User: The target is an excisionase family DNA-binding protein from Nocardia: MNDKQLYEVLLRLDAAPTISVDDFALLVGIGRSTAYAAIAAGEVPSVRVGRRVRVPSAWVQSQLHRDGRQSDSQSVDRS

The starting nanobody, numbered sequentially, is: QVKLQESGGGLVQPGESLTLSCAVSVRISSLKATGWYRQAPGKQREMVASIFGNGIALYLDSVKGRFTVSRDNTKNTVKLQMNSLKPEDTAIYYCNAVTLRGGENQDYWGQGTQVTVSS

Backbone model:
């Protein structure tokens, strides 16, 4: 996992209401085909924007907080 | 212009702890990201810990579980708690902040603070 790639995905996750399936796959450490299969199975919510399938950023953020996938990060004061 | 000033570096023994602090000249809530990088002699600067606007943090693998980044929006400071320090953590540590300017991310850097862990 390249830290620079992950850093840039995290900037996008914070900045936009949706992220690409590729970005989602990188954040959770799975392959692209696995990510699309999870979407097709209804395990991961998605929306269509034109011809693209996107994953809601808020949902991804909730998964990262709950599952600890954000690399041992702790809750921080956001206020 | 974002100005950053680090403090808290020093010389410690292996297994000891240090807390780095970074004073930021703008409201931290206006930053897209802030955090810490380090550079050891002869090595490239590497990201150690970053915290994003949404509160998610990202850590270098070798410091996970030992280091914690945090921010205090009231005092406009970013901190790095460094526990269980090892000689390989010896480096100059730089505070970093990212803003959006003209549709592009802009990085700002402090002057750095030395952390030395004796071998």
């Amino acid at each position: 996992m390249n830290d620079k790639q992950l850093y840039e995905v995290l900037l996008r996750l914070d900045a936009a209401p949706t992220i690409s399936v590729d970005d989602f796959a990188l954040l959770v450490g799975i392959g692209r085909s696995t990510a699309y299969a999870a979407i097709a199975a209804g395990e991961v919510p998605s929306v269509r924007v034109g011809r693209r399938v996107r994953v809601p950023s808020a949902w991804v953020q909730s998964q990262l907080h709950r599952d600890g996938r954000q690399s041992d990060s702790q809750s921080v004061d956001r206020s | 212009q974002v100005k950053l000033q680090e403090s808290g570096g020093g010389l410690v023994q292996p297994g000891e702890s240090l807390t780095l602090s970074c004073a930021v000249s703008v409201r931290i809530s206006s930053l897209k990201a802030t955090g810490w990088y380090r550079q050891a002699p002869g090595k490239q600067r590497e990201m150690v810990a970053s915290i994003f606007g949404n509160g998610i943090a990202l850590y270098l693998d070798s410091v996970k579980g030992r280091f914690t980044v945090s921010r205090d929006n009231t005092k406009n400071t970013v901190k790095l708690q460094m526990n269980s320090l090892k000689p390989e953590d010896t480096a100059i540590y730089y505070c970093n902040a990212v803003t959006l300017r003209g549709g592009e991310n802009q990085d700002y850097w402090g002057q750095g603070t030395q952390v030395t862990v004796s071998s």

Model: All structures and binding outcomes here are computed predictions, and none has been measured.

User: What would you expect from S50V+I51Y+G55E+I56Q in the binder's CDR2? S50 rests against target Y7 and I56 against L64 and Q70, while I51 and G55 only graze the target's tail.

Model: Expect much weaker binding, with no reliable pose predicted. Making I56 polar beside a leucine may hurt, but four simultaneous swaps leave the cause open.

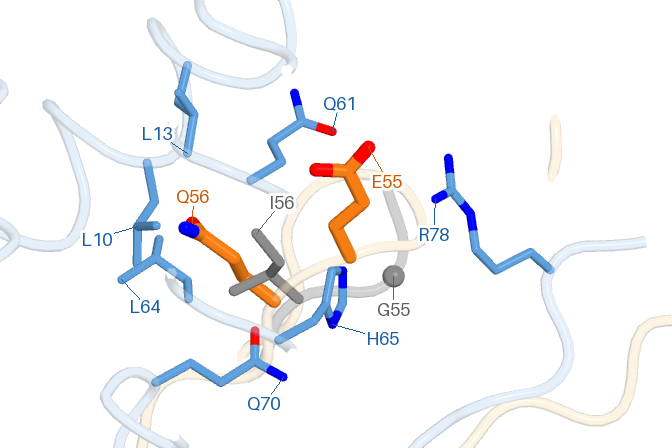
I56Q and G55E near target L64 and Q70, with old side chains gray, new ones orange and target residues blue. Here and below, any dashes link polar atoms that lie close in one sampled model; some don't hold up in repeat predictions, and the text doesn't count them.

User: Does F52T+N54H+L58H strengthen binding? F52 lies against target Y7, L10 and L11, and L58 against L6, Y7 and L10. N54 touches Q61 and makes a backbone hydrogen bond with D14.

Model: No, predicted binding gets far weaker, and no convincing complex forms. Two nonpolar side chains covering a greasy helix face become polar, which plausibly costs packing.

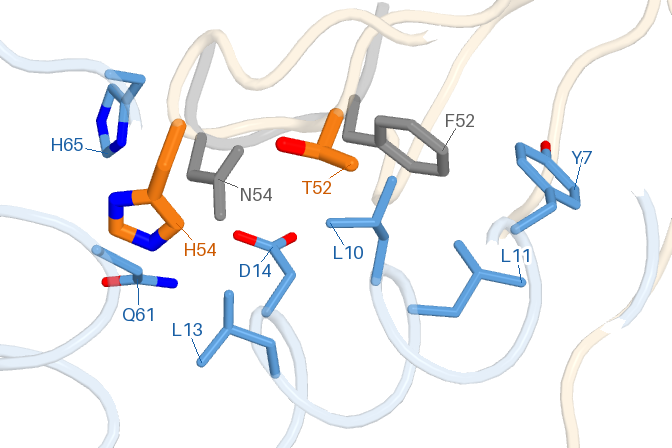
N54H and F52T with target Y7, L10, L11 and D14.

User: Sort A33S+G53W+I56H into stronger, weaker or no change. A33, in CDR1, brushes target Y7 and L11, G53 brushes D14, and I56 meets L64 and Q70.

Model: A much weaker binder is predicted, with no dependable pose. Tryptophan may crowd D14, or histidine may suit L64 poorly.

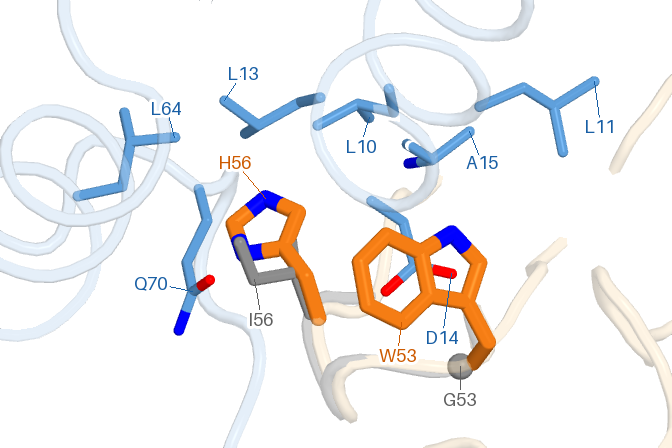
I56H and G53W with target D14, L64 and Q70.

User: Does K32R make this a weaker binder? K32, in CDR1, lightly touches target L11 and D14.

Model: Not weaker; stronger, in fact, by prediction, so this becomes the baseline. The pose shifts, and R32 also grazes target A15. Such light contacts don't explain the gain.

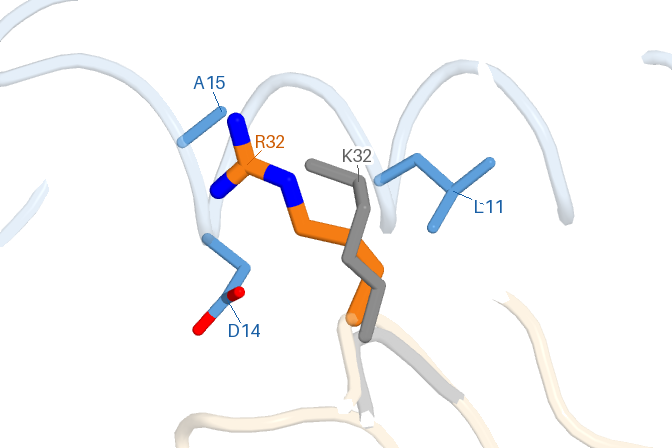
K32R beside target L11, D14 and A15.

User: With L58I, is binding tightened or loosened? L58 covers target L6, Y7 and L10.

Model: Loosened, by the look of the prediction, so leucine stays. I58 meets the same three residues, but branching nearer the backbone may fit them less snugly.

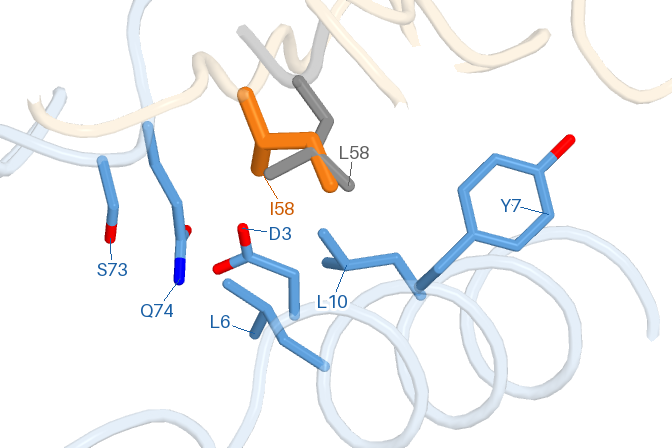
L58I against target L6, Y7 and L10.

User: Is binding preserved, improved or reduced following G53I? The glycine just reaches target D14.

Model: Sharply reduced in the prediction, with no credible pose. A branched, greasy side chain probably makes a poor neighbor for aspartate, and it may strain the loop.

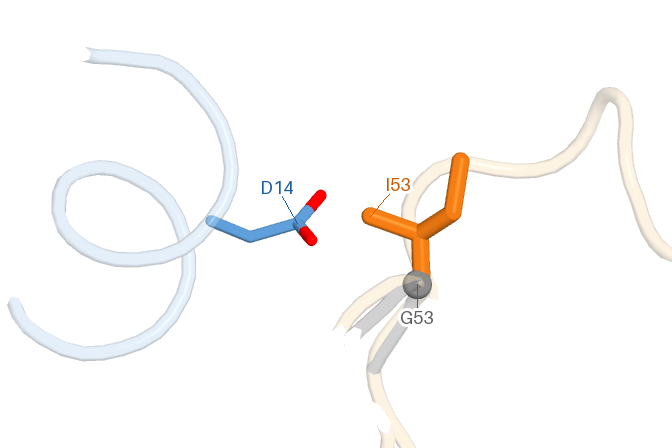
G53I beside target D14.

User: What would you expect from R32M+A33V+F52Y+I56L? R32 skims target L11, D14 and A15, and A33 skims Y7 and L11. F52 covers Y7, L10 and L11, while I56 now meets Q61 and L64.

Model: Expect far weaker binding, as the mutant finds no reliable pose. Lost charge near target D14 or a hydroxyl in the nonpolar patch could be responsible, but neither is isolated.

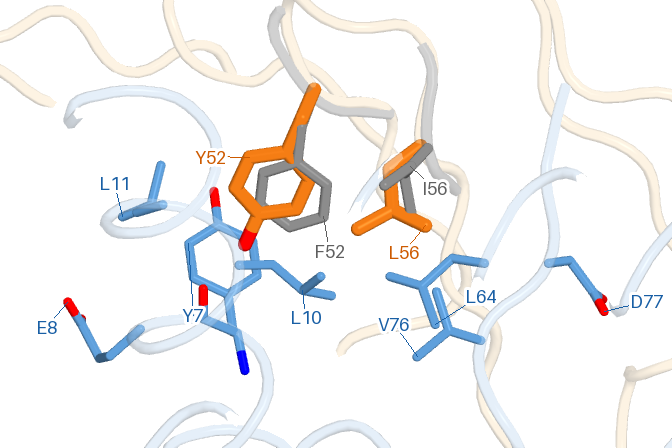
F52Y and I56L with target Y7, L10, L11 and L64.

User: Does A57T strengthen binding? A57, in CDR2, has no lasting target contact.

Model: No, predicted binding stays about the same, and the baseline stands. The pose moves and T57 grazes target R69, apparently too lightly to matter.

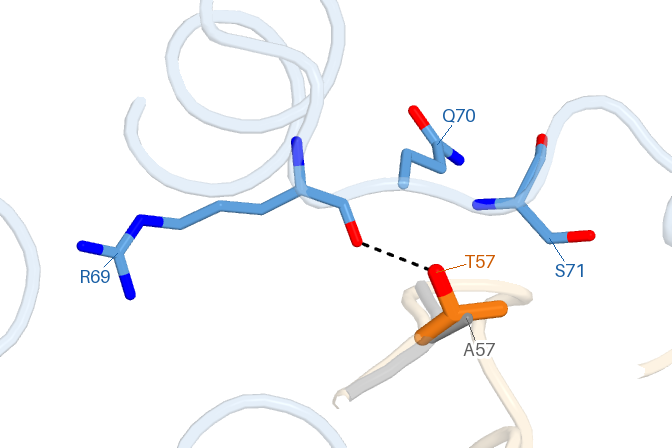
A57T near target R69, Q70 and S71.

User: Which bin does I56Y+A57T+L100R belong in? I56 sits against target Q61 and L64, while A57 and CDR3's L100 make no consistent contact.

Model: Weaker binder, by prediction, so it is dropped. Y56 meets target L10 and L64, while T57 and R100 stay unengaged. Binder R32 gains a salt bridge to D14, but N54 leaves D14, moving its backbone hydrogen bond to H65. The contacts don't single out a cause.

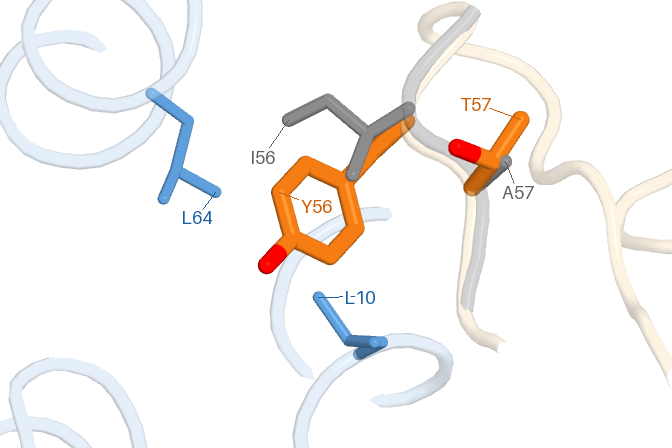
I56Y and A57T near target L10 and L64.

User: Might I51P+N54Y+G55P+I56R weaken binding? I51 and G55 have no regular contact now. N54 hydrogen-bonds with target D14 and touches Q61, and I56 meets Q61 and L64.

Model: Yes, a far weaker binder is predicted, without a trustworthy pose. Two prolines could distort CDR2, and its contact residues 54 and 56 change as well.

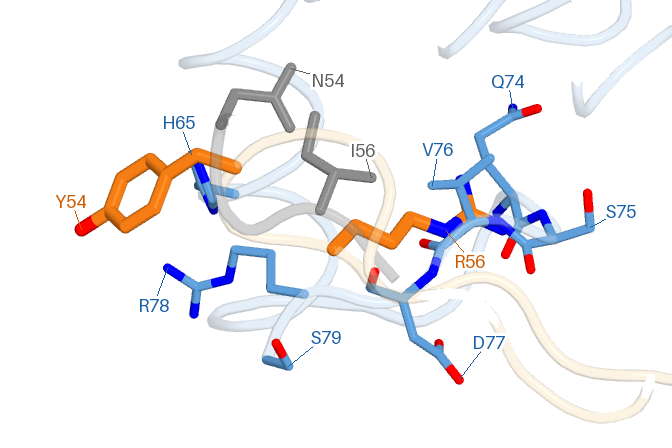
N54Y and I56R with target H65 and Q74 through S79.

User: With Y59H, is binding tightened or loosened? Y59, in CDR2, makes no stable target contact.

Model: Seemingly neither in the prediction, so the baseline holds. H59 brushes target S75 and binder I56 picks up H65, but position 59 looks peripheral.

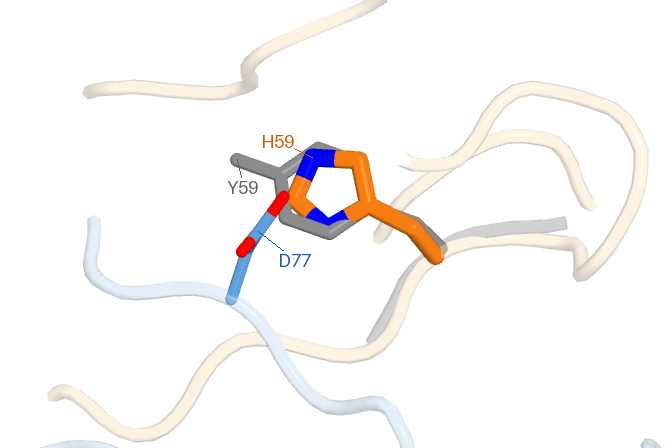
Y59H near target D77.

User: Is binding preserved, improved or reduced following G53R+A57T+L100R+G102R? G53 grazes target D14, while A57 and the two CDR3 residues have no persistent contacts.

Model: Improved, in the prediction, and all four swaps join the baseline. In a shifted pose, binder R53 and R32 both form salt bridges with target D14. Binder N54 leaves D14 to hydrogen-bond with Q61, and I56 trades Q61 for L10. T57 brushes S73, while R100 and R102 remain unengaged.

Unlike isoleucine, arginine at 53 offers flexibility and a charge that complements aspartate. That is a plausible explanation, though no mutant isolates it.

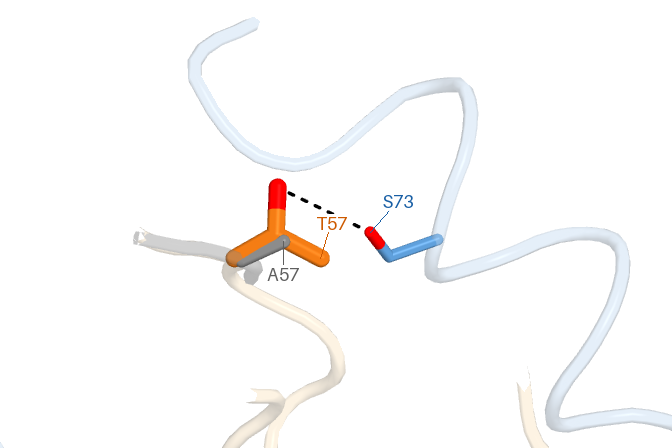
A57T beside target S73.

User: What would you expect from T34S? T34, in CDR1, has no steady hold on the target.

Model: Expect roughly unchanged binding, and the baseline stays. S34 makes no lasting contact either, so the missing methyl probably matters little.

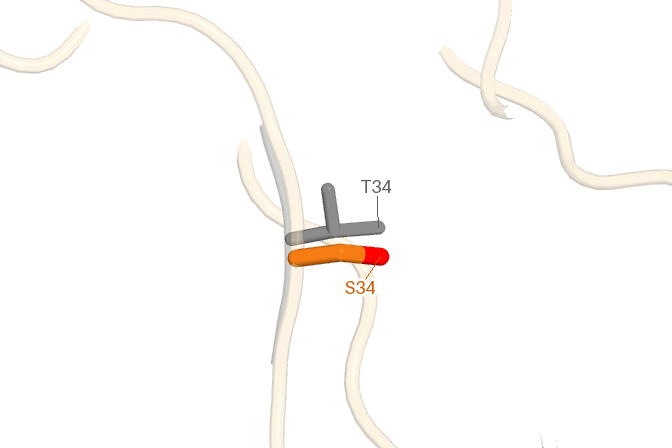
T34S, with no target residue close enough to draw.

User: Does I56Y+L58I+E104V strengthen binding? I56 lies against target L10 and L64, and L58 against L6, Y7 and L10. E104, in CDR3, makes no regular contact.

Model: No, predicted binding stays about the same, so none is kept. Y56 adds target Q70, I58 loses L10, and V104 stays unengaged. Since L58I alone hurt earlier, the other swaps or the newer baseline may compensate.

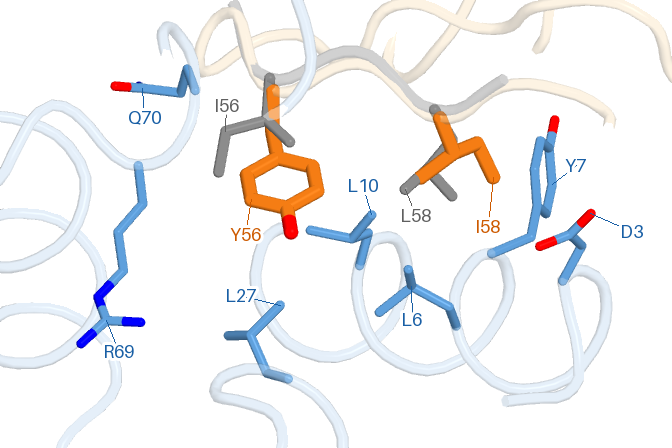
L58I and I56Y with target L6, Y7, L10 and Q70.

User: Sort R32P+T34S+Y59H into a bin. R32 salt-bridges target D14 and touches A15, T34 has no consistent contact, and Y59 now grazes D3.

Model: Stronger binder, by prediction, and all three enter the baseline. P32 only brushes target L11 and D14, S34 stays unengaged, and H59 still grazes D3. Binder R100 now salt-bridges D14 and hydrogen-bonds to the L11 backbone.

T34S and Y59H each changed little alone, which suggests that proline makes room for R100, though R32P is never tried by itself.

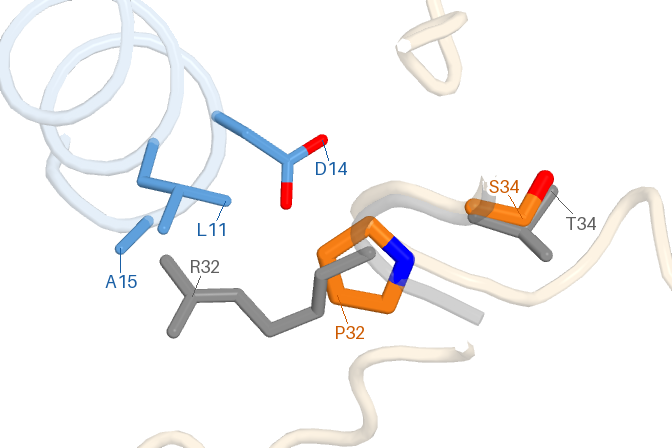
R32P and T34S near target L11, D14 and A15.

User: Does G55Q make this a weaker binder? G55 lightly touches target Q74.

Model: Not weaker, just equivalent in the prediction, so glycine stays. The pose shifts and Q55 finds no lasting partner, suggesting it adds little.

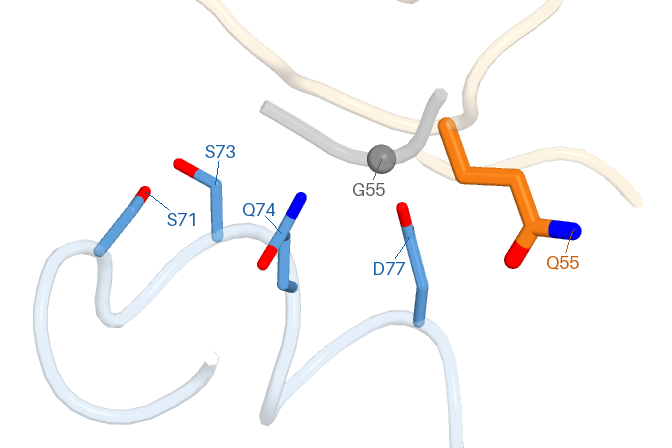
G55Q near target S73, Q74 and D77.

User: Which design is best overall, and what does this target want?

Model: The best carries K32P+T34S+G53R+A57T+Y59H+L100R+G102R, with a confidently modelled interface and far better predicted binding than the start: QVKLQESGGGLVQPGESLTLSCAVSVRISSLPASGWYRQAPGKQREMVASIFRNGITLHLDSVKGRFTVSRDNTKNTVKLQMNSLKPEDTAIYYCNAVTRRRGENQDYWGQGTQVTVSS

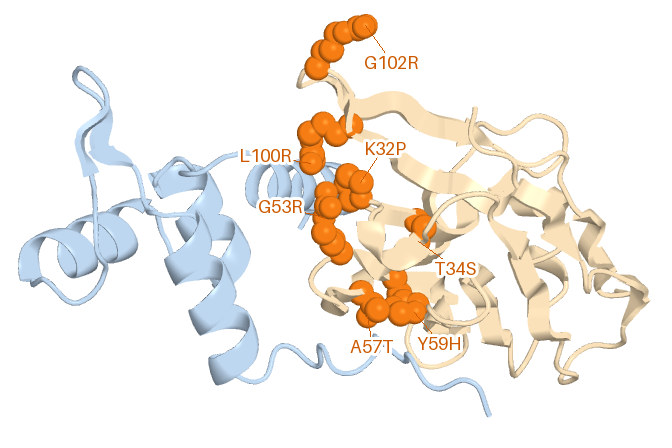
The final complex, with the target pale blue, the binder pale orange and side chains differing from the start as orange spheres.

The predictions favor nonpolar cover for the target's L6, Y7, L10, L11 and L64. The binder supplies it with aromatic F52, aliphatic I56 and L58, with small S50 against Y7. Tyrosine at 56 is tolerated in one combination but brings no clear gain.

Beside that patch, they favor positive charge at target D14, from binder R53 and R100, and a hydrogen bond to target Q61, from N54. R100 engages only in the design with P32. Binder positions 34, 57 and 59 tolerate the swaps tried. The binder's framework D61 sits near target D3, a possible repulsion left untested.

The predictions argue against isoleucine at 53, and generally prefer leucine to isoleucine at 58. On weaker evidence from combined swaps, they also disfavor tryptophan at 53, prolines in CDR2, and replacing 52, 56 or 58 with small polar, histidine or charged side chains.